Nanobody substitutions against a cupin barrel protein

The target is a Cupin 2 conserved barrel domain-containing protein, possibly just one domain of it.

Target sequence: MKLINKETVRKLSRGDVKKVERSWGHELWIVNKPEYCGKILFFKKGMRCSLHFHLKKDETFFLQNGRLKVRLRYQDGIDDIIEMVPGDSMHIPQGLMHQMEGLEDSELFEFSTEHFDEDAFRVEKGS

Starting nanobody: QVKLEESGGGSVQTGGSLRLTCAASGRGVSSKNLGWFRQAPGKEREFVSGISWIGRPIGYADSVKGRFTISRDNAKNTVDLQMNSLKPEDTAIYYCAAWNVARYPYASPLEVYWGQGTQVTVSS

The site combines strand residues, including F53, R73, Y74, G77, M97, F121 and V123, with loop residues, including L55, Q75, D76 and P93 through L96. Numbering runs sequentially along each chain, without an antibody scheme. All structures and binding effects here are computed, not measured. Each step alters the parent, meaning the best design so far, and is compared with it.

1. Q: Would V to L at position 112, in CDR3, be preferred over the parent? A: No, the parent is predicted to bind far better. Both side chains rest against target L55, so the contacts leave the loss unexplained. The longer leucine may fit this nonpolar spot less comfortably.

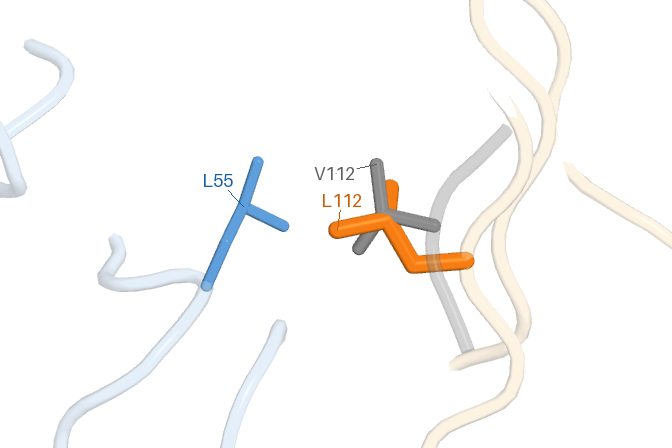
V to L at position 112 beside target L55, with the old side chain gray, the new one orange and the target blue. Each close-up shows one of several predicted models, with close polar atoms joined by dashes; the discussion ignores those that don't recur across predictions.

2. Q: Is binding preserved with S to I at position 52 (CDR2) and Y to Q at position 104 (CDR3)? A: No, predicted binding is reduced. Isoleucine meets target D76 as serine does, and position 104 still only grazes target H91. A bulkier, nonpolar group may suit the aspartate poorly, but either substitution could be responsible.

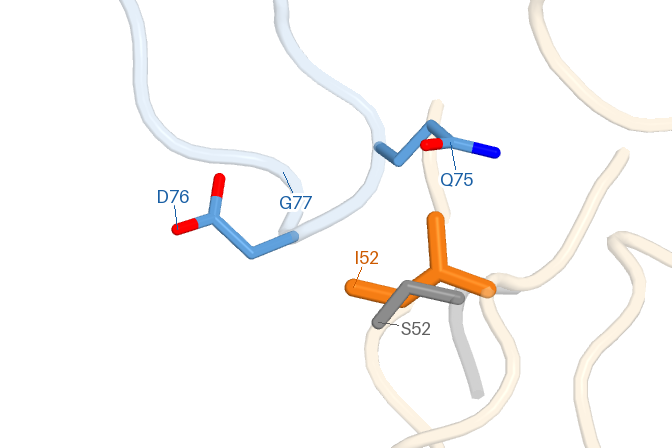
S to I at position 52, with target Q75, D76 and G77.

3. Q: V to I at position 112 would impair recognition of the target. True? A: True, modelled recognition is impaired, though less than with leucine. The contact with target L55 again persists. Both replacements add a carbon, which suggests that valine already fills the available room.

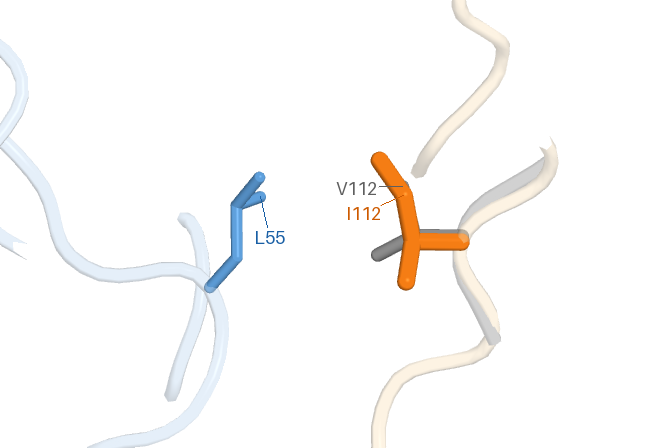
V to I at position 112, with target L55.

4. Q: Does V to H at position 101, in CDR3, leave affinity intact? A: No, predicted affinity drops sharply. Valine lies against target Q75, P93, G95 and L96, and its backbone hydrogen-bonds to Q75. Histidine loses that bond and the P93 contact. A flat, polar ring probably fits this largely nonpolar niche poorly.

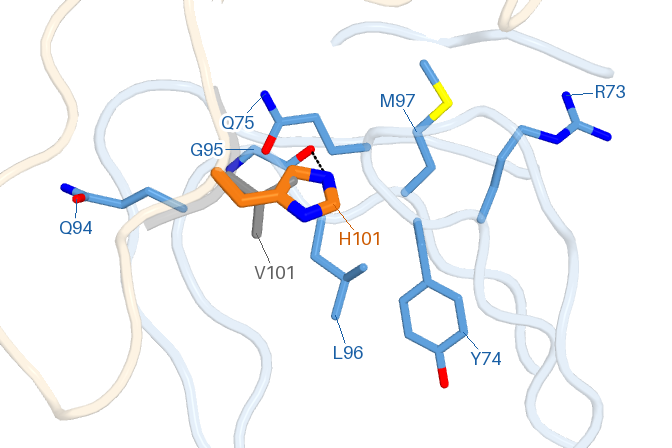
V to H at position 101, with target R73 through Q75 and Q94 through M97.

5. Q: Would V to A at position 101 engage the target better than the parent? A: No, the parent is strongly favored in the prediction. Alanine keeps only its packing against target Q75. Binder W99 also leaves target F53, and binder A102 loses its backbone hydrogen bond with target Q94, while binder R56 gains target I78. Side-chain bulk at 101 seems to help seat the surrounding loop.

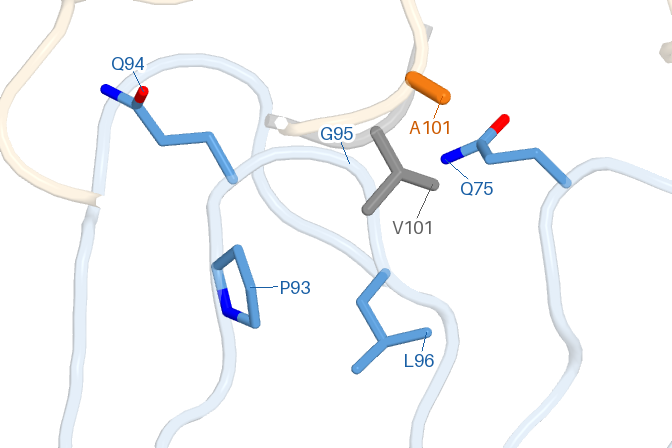
V to A at position 101, with target Q75 and P93 through L96.

6. Q: Is binding preserved with N to D at position 33 (CDR1) and Y to F at position 104? A: No, computed binding is greatly reduced. Both positions go from marginal to closer contact: aspartate hydrogen-bonds to target Q75, and phenylalanine meets target H91. Binder S52 trades packing on target D76 for a hydrogen bond to the Q75 backbone, and binder R56 leaves target G77. The CDR2 shift or the added charge may outweigh the gains, but neither substitution is isolated.

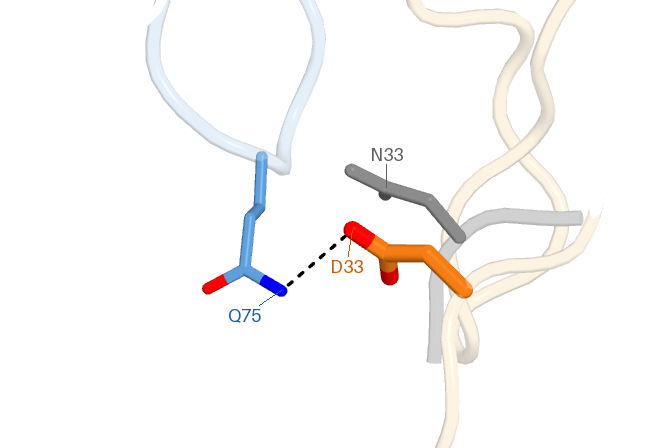
N to D at position 33, with target Q75.

7. Q: S to D at position 52 would impair recognition. True? A: True, and the predicted loss is large. Serine sits against target D76, whereas aspartate only brushes Q75 and D76. Binder R56 shifts from target G77 to D76. The larger side chain may fit badly, with repulsion between the aspartates possibly adding to the cost.

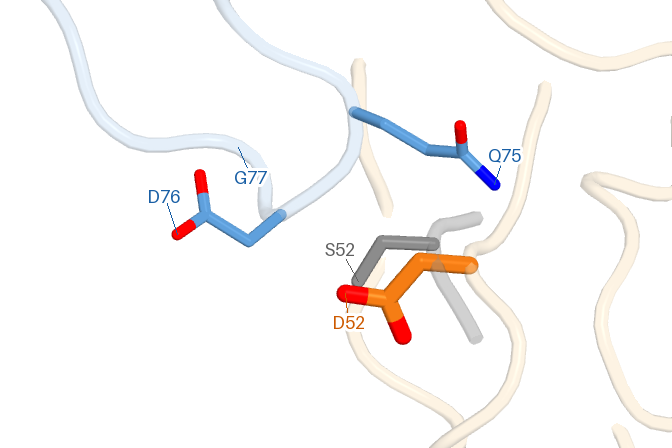
S to D at position 52, with target Q75, D76 and G77.

8. Q: Do V to A at position 101 and P to V at position 109, both in CDR3, leave affinity intact? A: No, expected affinity falls steeply. The contacts lost with alanine in step 5 are lost again, although binder A107 now reaches target P93. Position 109 stays at the fringe of target Q94. Alanine alone already produces a large drop, and the added valine does not rescue it.

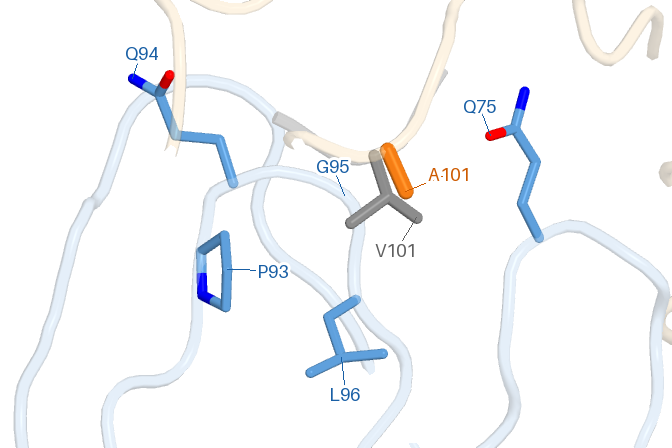
V to A at position 101, with target Q75 and P93 through L96.

9. Q: Would R to M at position 56 and G to F at position 59, both in CDR2, be preferred over the parent? A: No, the parent is predicted to bind far better. Its arginine rests on target G77, and its glycine skims target R73 and V123. The variant cannot be placed reliably, so its contacts are unknown. A ring replacing glycine could crowd the interface, but that is conjecture.

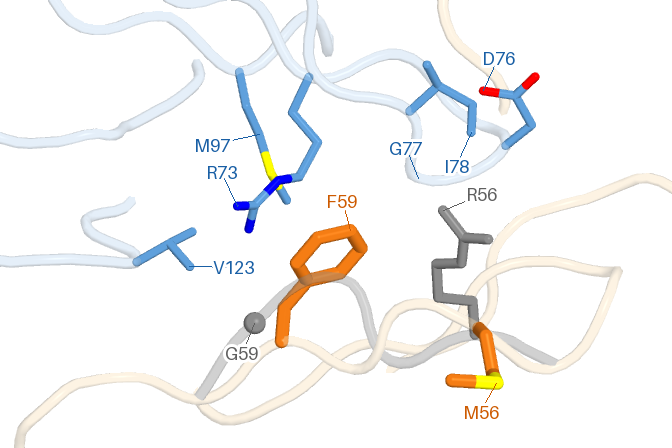
R to M at position 56 and G to F at position 59, with target R73, D76 through I78, M97 and V123.

10. Q: Is binding preserved with R to Y at position 56? A: No, modelled binding is reduced. Tyrosine keeps target G77 and adds D76, while binder S52 gives up packing on D76 and hydrogen-bonds to the target Q75 backbone. Arginine's positive charge may suit this acidic neighborhood, although the parent shows no salt bridge there.

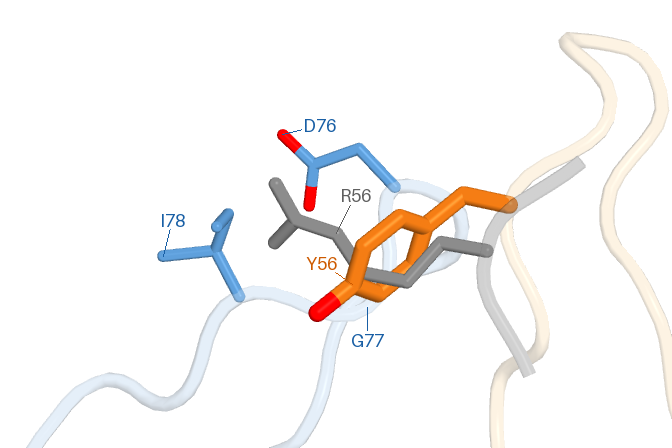
R to Y at position 56, with target D76, G77 and I78.

11. Q: N to Q at position 100, in CDR3, would impair recognition. True? A: Not true; predicted recognition stays about level. Both amides make only glancing contact with target Q75, Q94 and G95, so the extra length probably matters little. The parent is kept.

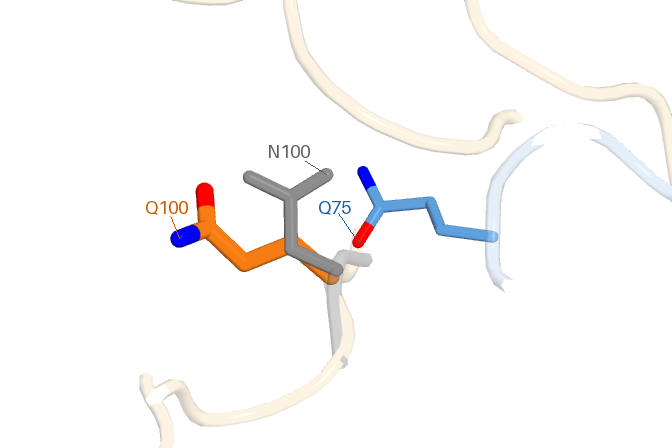
N to Q at position 100, with target Q75.

12. Q: Do N to M at position 33 and V to I at position 101 leave affinity unchanged? A: No, predicted affinity increases, and this variant becomes the parent. Methionine settles against target Q75, which asparagine hardly reaches. Isoleucine keeps valine's packing partners and adds target Y74, though the backbone hydrogen bond to Q75 disappears. Fuller nonpolar packing plausibly explains the gain, but the credit cannot be divided between the substitutions.

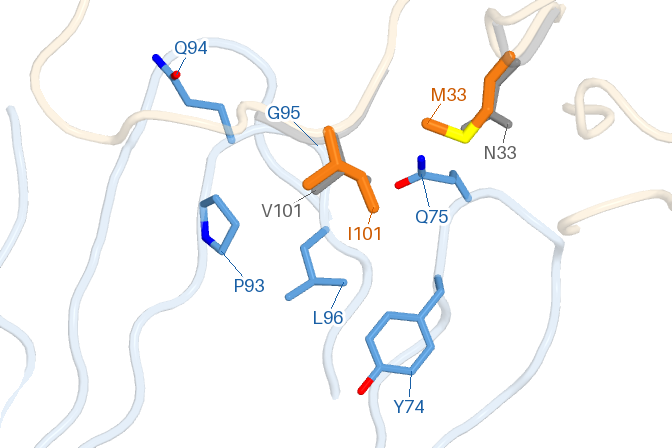
N to M at position 33 and V to I at position 101, with target Y74, Q75 and P93 through L96.

13. Q: Would S to R at position 52 be preferred over the parent? A: No, computed binding strongly favors the parent. Despite its complementary charge, arginine abandons target D76 for Q75, and binder W114 loses target L55. With both charges faring poorly at 52, limited space is a likelier common cause than charge.

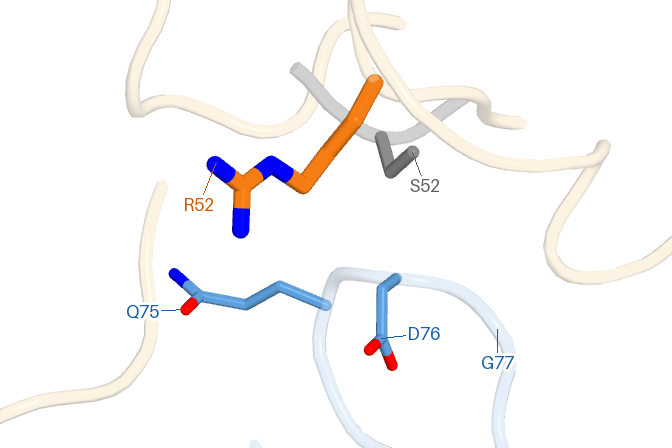
S to R at position 52, with target Q75, D76 and G77.

14. Q: Is binding preserved with I to T at position 101? A: No, it is predicted to weaken. Threonine loses target Y74, P93, G95 and L96 and only grazes Q75, while binder W53 picks up target D76. Threonine branches as isoleucine does, but is apparently too small and polar for this niche.

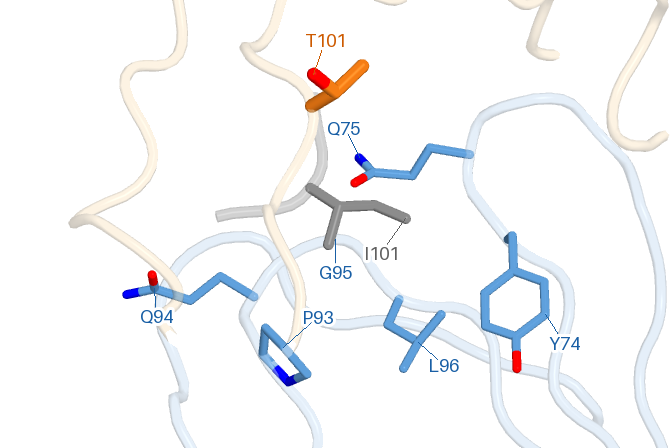
I to T at position 101, with target Y74, Q75 and P93 through L96.

15. Q: S to D at position 52 together with R to D at position 56 would impair recognition. True? A: True, modelled recognition is severely impaired. Position 52 loosens from target D76, and position 56, which touches target G77 and I78 in this parent, has no lasting contact. Binder W53, Y104 and L110 gain contacts with target Q75, H91 and Q94, respectively, without compensating. Added negative charge near D76 may be repelled, though step 7 suggests that position 52 alone could account for the drop.

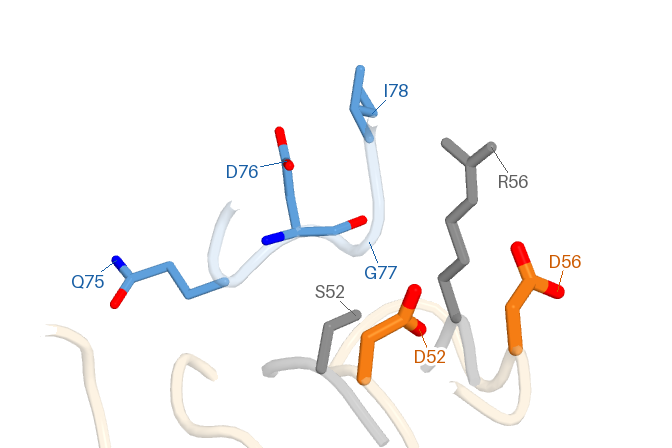
S to D at position 52 and R to D at position 56, with target Q75 through I78.

16. Q: Does I to L at position 58, in CDR2, leave affinity unchanged? A: No, predicted affinity rises, and the substitution is carried forward. Leucine keeps the backbone hydrogen bond to target R73 and the packing on M97, but releases G77. Binder W53 gains target Q75, while binder I101 loses target G95. These trades do not clearly explain the gain; leucine's shape may simply sit better against M97.

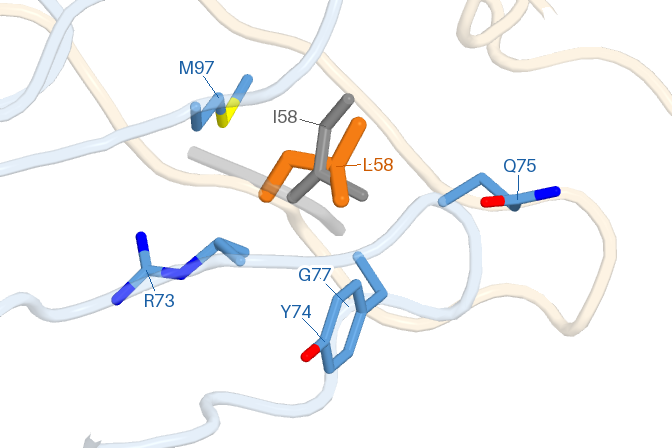
I to L at position 58, with target R73 through Q75, G77 and M97.

The best design overall carries N to M at position 33, I to L at position 58 and V to I at position 101. It is predicted to bind far better than the starting nanobody, with a confidently modelled interface.

Final nanobody: QVKLEESGGGSVQTGGSLRLTCAASGRGVSSKMLGWFRQAPGKEREFVSGISWIGRPLGYADSVKGRFTISRDNAKNTVDLQMNSLKPEDTAIYYCAAWNIARYPYASPLEVYWGQGTQVTVSS

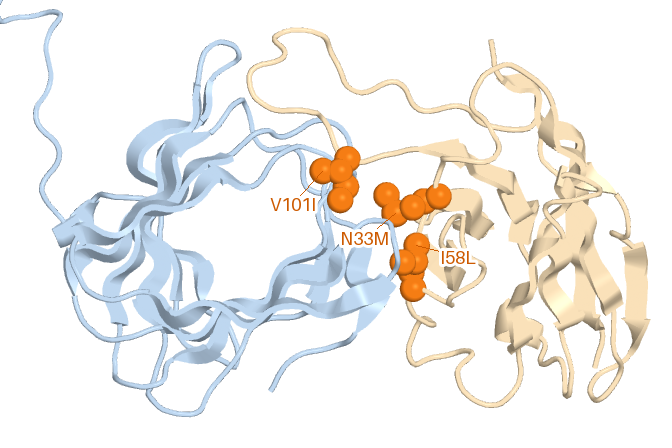
The whole final complex, with the target pale blue, the binder pale orange and side chains that differ from the start as orange spheres.

What does this target want from a binder? The predictions favor a branched, nonpolar side chain at binder position 101, against target Y74, Q75, P93 and L96. The best combination pairs isoleucine there with methionine at 33, beside Q75. They also favor leucine at 58 against target M97, valine at 112 against L55, small serine at 52 beside D76, and arginine at 56 beside G77.

The modelled interface also rests on binder residues that are never varied. F37, F47 and W99 cover target F53, and the two phenylalanines also meet F121. W99, L110 and W114 surround target L55, while D62 and A102 hydrogen-bond to the backbone of target K125 and Q94, respectively.

The predictions argue against small or polar residues at 101, larger ones at 52 or 112, and added acidic residues near target D76. They favor a close fit over extra contacts, since several variants gain hydrogen bonds yet score below their parent.